Student: The target is a putative signal peptide protein from Rhizobium.

Target sequence: MKKLASLVVAASMPLTAHAAARMVSQSGDWGVYSFMRNGSRVCYALSVPKESAPANVDHGKNYFLIAPAQKGGGNEPEAILGYALKSGSTVEASIGERTFKMFVKGNSAWVSDAALEPEFVDALRSGSQLTLHATSARGTRTTYAYSLTGVTAALERIAQCK

Starting minibinder: RRRVLKPLLIPLDDDDPDAGPMPLKSDDPNMTDEEIEAEARKFIAENGGDPAEVEKYKKYLAFSDDDDQ

The predicted pose of the binder on its target:
């Protein structure tokens, strides 16, 4: 008698009541998460703002994420805001002296010209801070500052997603 | 010509520190809002959620501009 079936303690115990992506690593201020889509694992890089303005409003949950494009092999940046954006507005993204326009739909924004996505990602790799200027559906002008510390390592990690 | 993006996003659960948002989107410009919602239900189920709860997240689903319905 000596067969101890140690039922493995799974560090990733079953998810609770909510669908979620799962963190797989952290590089500086950028986390890497994975989720399942159509039976396949997908990874993305994610950060949250270090600063949000104006200070006296509820900003909700704000994220900046970078995911592999579904086609074409590049990376697709997306800003996700905790509120609905003003229809027809743009989010202005600044990294150092470079600026990029992002078109809005609902709570999200993407680089307005998809052909500029590689340049935007290159700016993220070489910069220290990403600043977003947005307008809510109610007309409130908001600003978010994201640290770019760790973004290059996070991008390398998502490229090796399995 | 710009790609039509219809993002499907499920917010982070604040009570789970390892949970992240669930980015799903379609680059298919011909996908209807009903097809996007069905895809979202499937996506929720694949990632440990109850697909009947998609209504809680509809404000994050991007549908056609100026839906006429």
């Amino acid at each position: 008698m000596k067969k101890l079936a140690s039922l493995v303690v799974a560090a990733s115990m079953p998810l609770t009541a909510h669908a979620a992506a799962r963190m797989v690593s952290q590089s500086g201020d950028w986390g890497v998460y994975s989720f399942m889509r159509n039976g396949s694992r997908v990874c993305y890089a994610l950060s949250v703002p270090k600063e949000s303005a104006p200070a006296n409003v509820d900003h909700g949950k704000n994220y900046f994420l970078i995911a592999p494009a579904q086609k074409g092999g590049g990376n697709e940046p997306e800003a996700i805001l905790g509120y609905a954006l003003k229809s027809g507005s743009t989010v202005e993204a600044s990294i150092g002296e470079r600026t990029f326009k992002m078109f809005v739909k609902g709570n999200s924004a993407w680089v307005s010209d998809a052909a500029l996505e590689p340049e935007f990602v290159d700016a993220l790799r070489s910069g220290s801070q990403l600043t977003l200027h947005a307008t809510s559906a109610r007309g409130t002008r908001t600003t978010y500052a994201y640290s770019l510390t760790g973004v290059t390592a996070a991008l390398e990690r998502i490229a090796q997603c399995k | 010509r710009r790609r039509v993006l219809k993002p499907l996003l499920i917010p982070l659960d604040d009570d789970d520190p390892d949970a992240g948002p669930m980015p799903l989107k379609s680059d298919d410009p011909n996908m209807t809002d009903e097809e996007i919602e069905a895809e979202a239900r499937k996506f929720i189920a694949e990632n440990g959620g109850d697909p009947a709860e998609v209504e809680k997240y509809k404000k994050y689903l991007a549908f056609s501009d100026d839906d006429d319905q």

Tutor: All the structures and outcomes here are computed predictions rather than measurements.

Student: Can M22I be regarded as beneficial for engaging the target?

Tutor: No, it is predicted to be severely detrimental. The binder's Met22 lies in a loop against target Ala19, Ala20 and Ala21, whereas the variant cannot be placed reliably. Isoleucine is also hydrophobic, but it branches next to the backbone and may not fit where flexible methionine does.

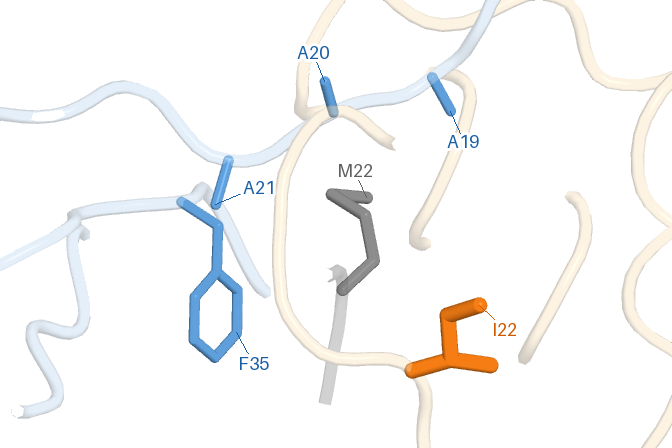
M22I is overlaid on the earlier pose near target Ala19, Ala20, Ala21 and Phe35, with the old side chain gray, the new one orange and target residues blue. Dashes in these pictures mark polar contacts in a single prediction; the description keeps to bonds found in a majority of the models.

Student: Relative to the running best, is A19E+F43M tighter or looser?

Tutor: Much looser in the prediction, with no dependable bound structure. Phe43, in the binder's first helix, rests on target Phe35 and Arg37, while the binder's loop residue Ala19 only grazes target Ala20, Ala21 and Tyr33. Either the lost ring or the added charge could be responsible.

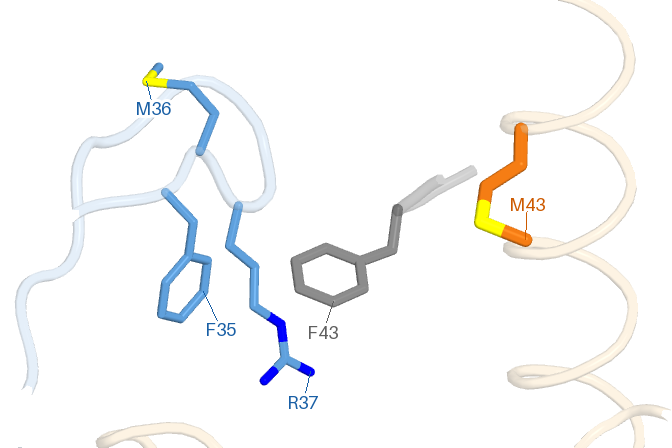
F43M is overlaid on the earlier pose beside target Phe35, Met36 and Arg37.

Student: Is A19E alone something I'd regret ordering?

Tutor: Probably; predicted binding gets far worse, and again the placement is uncertain. Although binder Ala19 makes little contact, its site may lack room for a longer, charged side chain. This mutation is damaging enough by itself, so the previous trial gives no verdict on F43M.

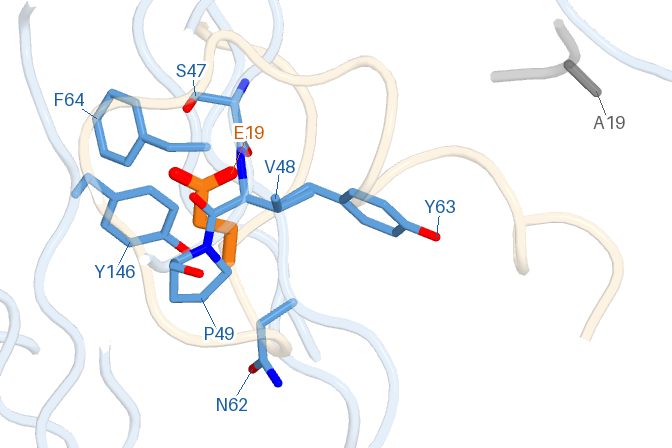
A19E is overlaid on the earlier pose, with target residues including Ser47, Asn62 and Tyr63.

Student: Rank E39K+G49W against the running best: which binds more strongly?

Tutor: The running best, by a wide predicted margin. The binder's Glu39, in the first helix, brushes target Arg37 and Asn38, and its loop residue Gly49 brushes target Ala17 and Ala19. The variant has no trustworthy pose. Lysine might repel the arginine, or tryptophan might crowd the loop, but the effects aren't separated.

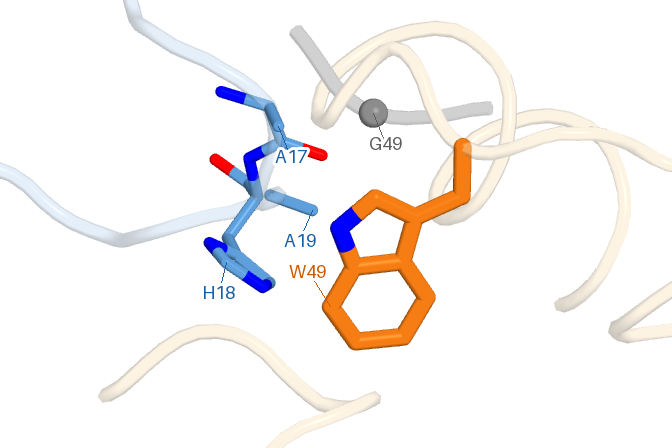
G49W is overlaid on the earlier pose near target Ala17, His18 and Ala19.

Student: Is G48Y+E53I beneficial?

Tutor: No, it is computed to be highly detrimental, with no clear docking position. In the binder, loop residue Gly48 skims target Leu15, Thr16, His18 and Ala19, while Glu53 has no consistent partner. Glycine may allow a turn that tyrosine resists, though replacing the glutamate with a greasy residue could also matter.

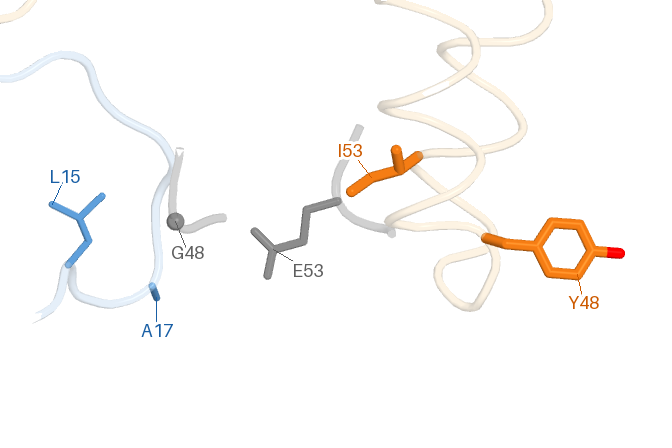
G48Y+E53I is overlaid on the earlier pose near target Leu15 and Ala17.

Student: Does P23F make a tighter or a looser binder?

Tutor: Tighter, as modelled, and it becomes the running best. The binder's loop residue Pro23 sits against target Phe35, Tyr44 and Leu65. Phenylalanine keeps those partners and also reaches target Ala67. The larger ring plausibly fills this hydrophobic patch better, outweighing the packing that binder Arg2, Leu5 and Leu12 lose.

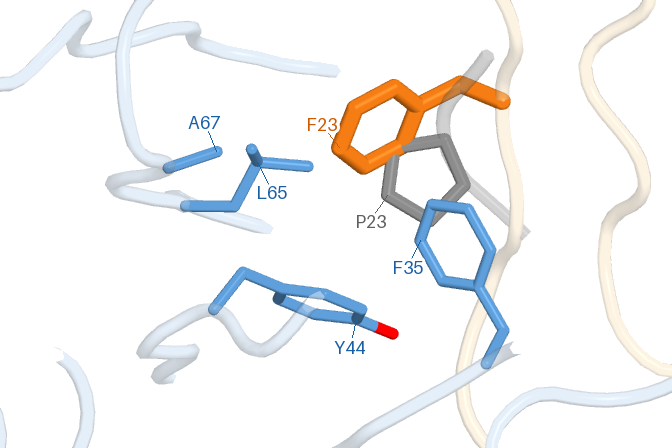
P23F is shown with target Phe35, Tyr44, Leu65 and Ala67.

Student: Would I regret adding D15E+M22V?

Tutor: Probably; expected binding falls sharply. Binder position 15 has no lasting target contact with either acid. At position 22, valine keeps methionine's partners, target Ala19, Ala20, Ala21 and Phe35, although binder Ile44 leaves target Ala19. The contacts hardly explain so large a drop. Together with M22I, it suggests that branching near the backbone is unwelcome, but M22V isn't tested alone.

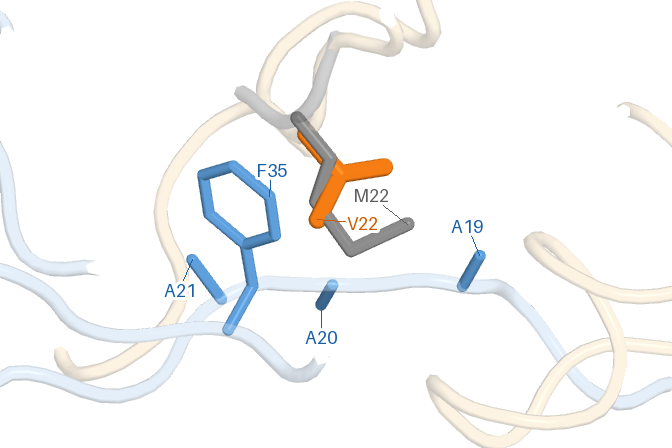
M22V is shown with target Ala19, Ala20, Ala21 and Phe35.

Student: Which binds more strongly, D13P or the running best?

Tutor: The running best is predicted to. Neither aspartate nor proline at this binder loop position holds on to the target, and binder Leu12 even gains a backbone hydrogen bond to target Lys61. The contacts don't account for the loss; proline may restrict the loop's shape.

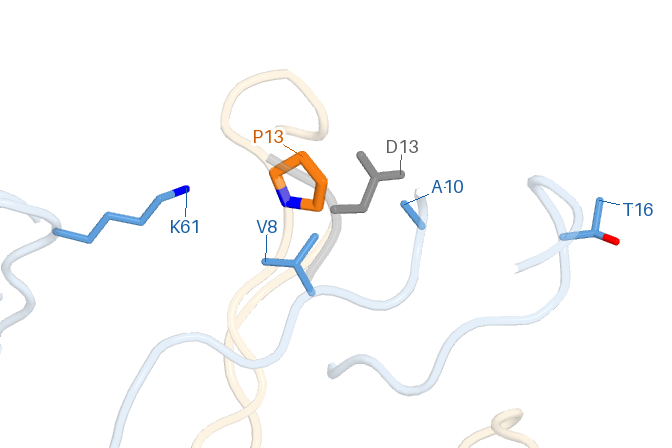
D13P is shown with target Val8, Ala10, Thr16 and Lys61.

Student: Can D18N+F43L be considered beneficial?

Tutor: Yes, predicted binding improves, and both mutations join P23F in the running best. Binder Asn18 keeps aspartate's backbone hydrogen bond with target Met23, though not its packing there. Binder Leu43 meets target Phe35 and Arg37, as phenylalanine does.

Nearby, the backbones of binder Asp14 and Pro17 gain hydrogen bonds to target Lys61 and Tyr33, respectively, while binder Asp16 loses a salt bridge to target Arg22. Removing a charge may help this acidic loop settle, or leucine may fit better. Neither mutation can be credited alone.

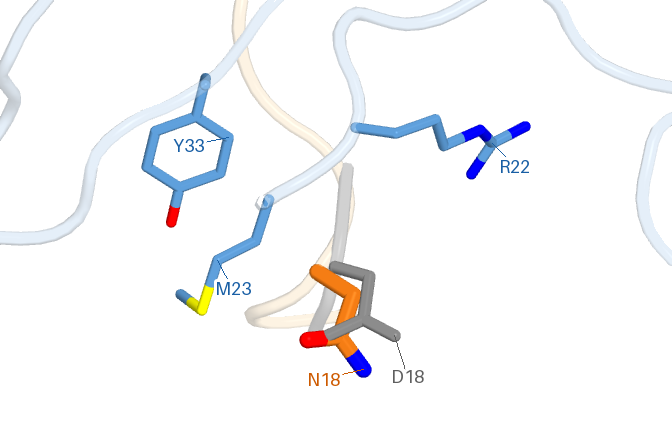
D18N is shown with target Arg22, Met23 and Tyr33.

Student: Is K25Y tighter or looser than this running best?

Tutor: Neither; predicted affinity is about the same, so it isn't kept. The binder's loop residue Lys25 leans on target Gln70. Tyrosine preserves that contact and adds a hydrogen bond to target Glu76, perhaps merely making up for the loss of a positive charge near that acid.

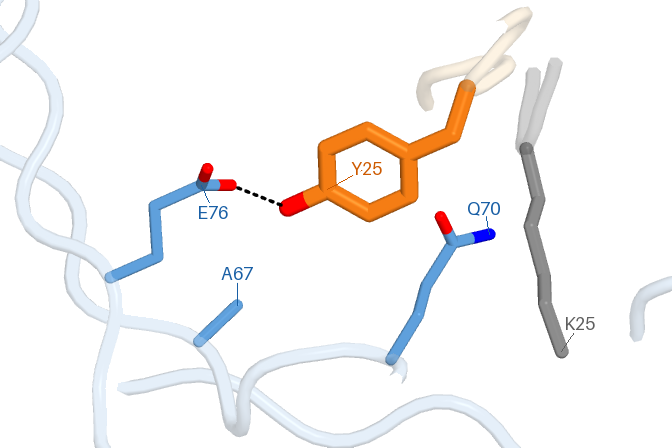
K25Y is shown with target Ala67, Gln70 and Glu76.

Student: Would I regret ordering D13P+K25Y?

Tutor: Probably; modelled binding gets worse. Binder position 13 loses its light touch on target His18, and position 25 goes from packing against target Gln70 to only grazing it, Glu76 and Glu78. Binder Pro11, Leu12 and Asp14 also lose contacts. Since K25Y alone is neutral, proline is the likelier cause.

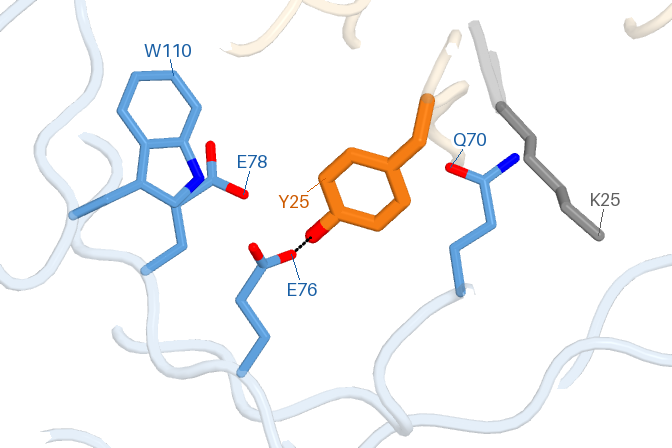
K25Y is shown with target Gln70, Glu76, Glu78 and Trp110.

Student: How does L5P+D13P rank against the running best?

Tutor: The running best has the stronger predicted binding. Binder loop position 5 trades target Trp110 for Lys105. Binder Pro13 does rest on target His18, and salt bridges form elsewhere, but binder Pro11, Leu12 and Asp14 again lose contacts. The prolines may distort the loop, although L5P's share is unknown.

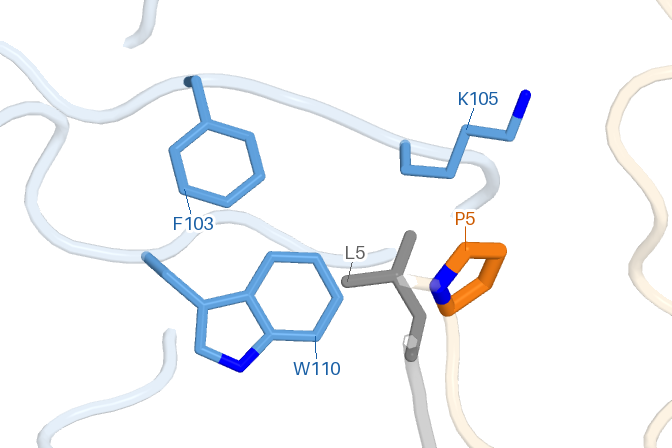
L5P is shown with target Phe103, Lys105 and Trp110.

Student: Is D13P by itself beneficial on the current running best?

Tutor: No, it is predicted to be detrimental here too. Binder Asp13's slight contact with target His18 disappears, as does binder Leu12's packing there, and binder Tyr57 loses its hydrogen bond to target Ala19. Every variant with Pro13 fares worse, which suggests the loop needs a backbone shape or amide hydrogen that proline cannot supply.

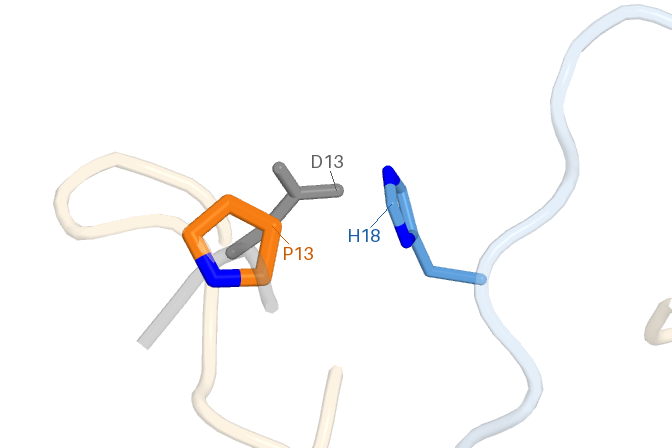
D13P is shown with target His18.

Student: Is E53D+F63Y tighter or looser?

Tutor: Neither; computed affinity roughly matches the running best, which stays. Either acid at binder position 53 only skims target His18. Binder Phe63 has no regular partner, and tyrosine there just brushes target Lys105. These conservative loop changes probably sit too far out to matter much.

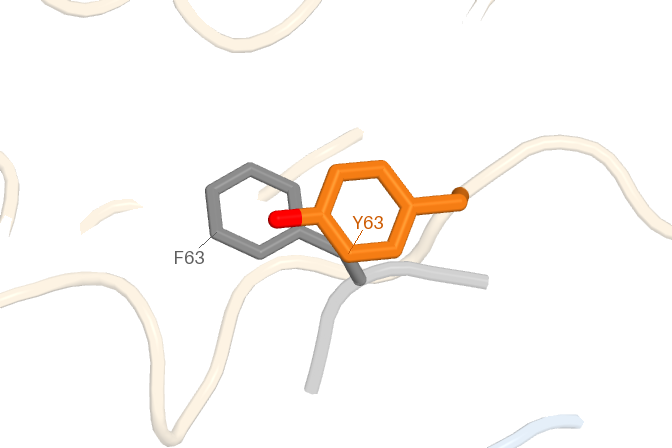
F63Y is shown, with no target residue close enough to draw.

Student: Is Y57E an order I'd regret?

Tutor: Probably; binding is expected to weaken. Tyr57, in the binder's second helix, lies against target Ala19 and hydrogen-bonds to its backbone. Glutamate makes neither contact, presumably because it lacks the ring's reach and packing surface, as well as the hydroxyl.

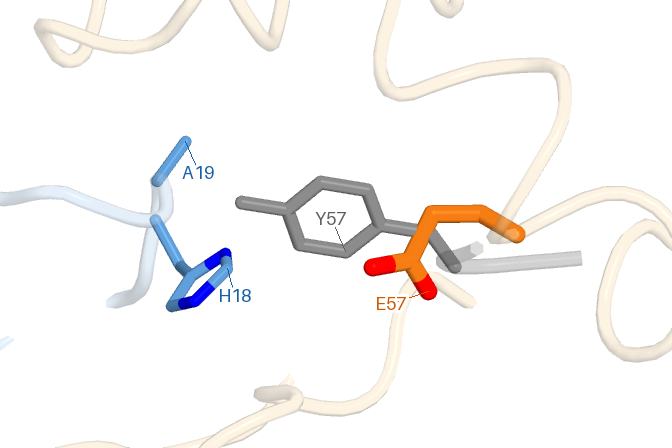
Y57E is shown with target His18 and Ala19.

Student: Rank L8F+F63Y against the running best.

Tutor: The running best is modelled as stronger. The binder's loop residue Leu8 nestles against target Ile80, a contact phenylalanine loses. Binder Tyr63 gains packing on target Lys105, but binder Pro11, Leu12 and Asp14 lose contacts. F63Y appears in a neutral pair earlier, so suspicion falls on the bulkier ring at position 8, though that isn't isolated.

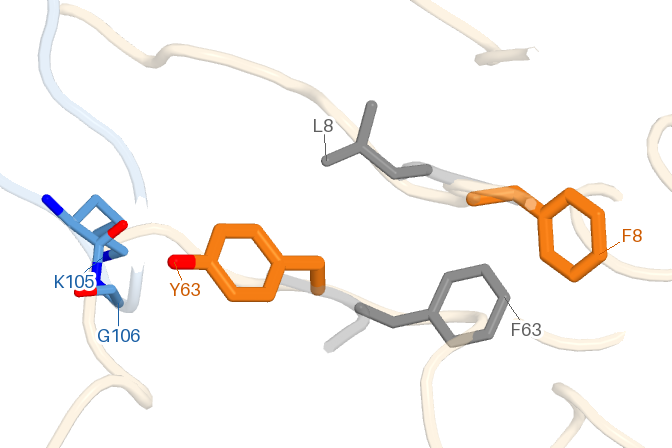
L8F+F63Y is shown with target Lys105 and Gly106, the old binder overlaid on the new pose.

Student: Which design is best overall?

Tutor: The one carrying D18N+P23F+F43L. It is predicted to bind far better than the start, with a confidently modelled interface.

Its sequence: RRRVLKPLLIPLDDDDPNAGPMFLKSDDPNMTDEEIEAEARKLIAENGGDPAEVEKYKKYLAFSDDDDQ

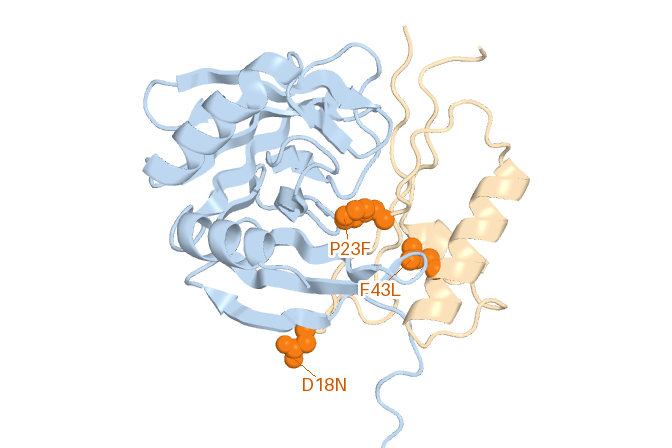
The whole final complex is shown with the target pale blue, the binder pale orange and the side chains changed by D18N+P23F+F43L as orange spheres.

Student: What does this target want from a binder?

Tutor: The predictions favor a loop laid across its hydrophobic strand surface. At the center are an aromatic ring at binder position 23, against target Phe35, Val42, Tyr44 and Leu65, and a flexible methionine at 22. Binder Pro21 covers target Tyr44, Leu46 and Tyr63, while binder Asn18 and Gly20 pair backbones with target Met23 and Ala21.

Around that loop, they favor leucine at binder position 43 against target Phe35 and Arg37, supported only in combination with Asn18. They also favor tyrosine at 57 for target Ala19, and probably leucine at 8 for target Ile80.

On the binder, they argue against proline at 13, glutamate at 19 or 57, and isoleucine or probably valine at 22. Large rings in place of Gly48 or Gly49 also look risky, though that evidence comes only from paired mutations.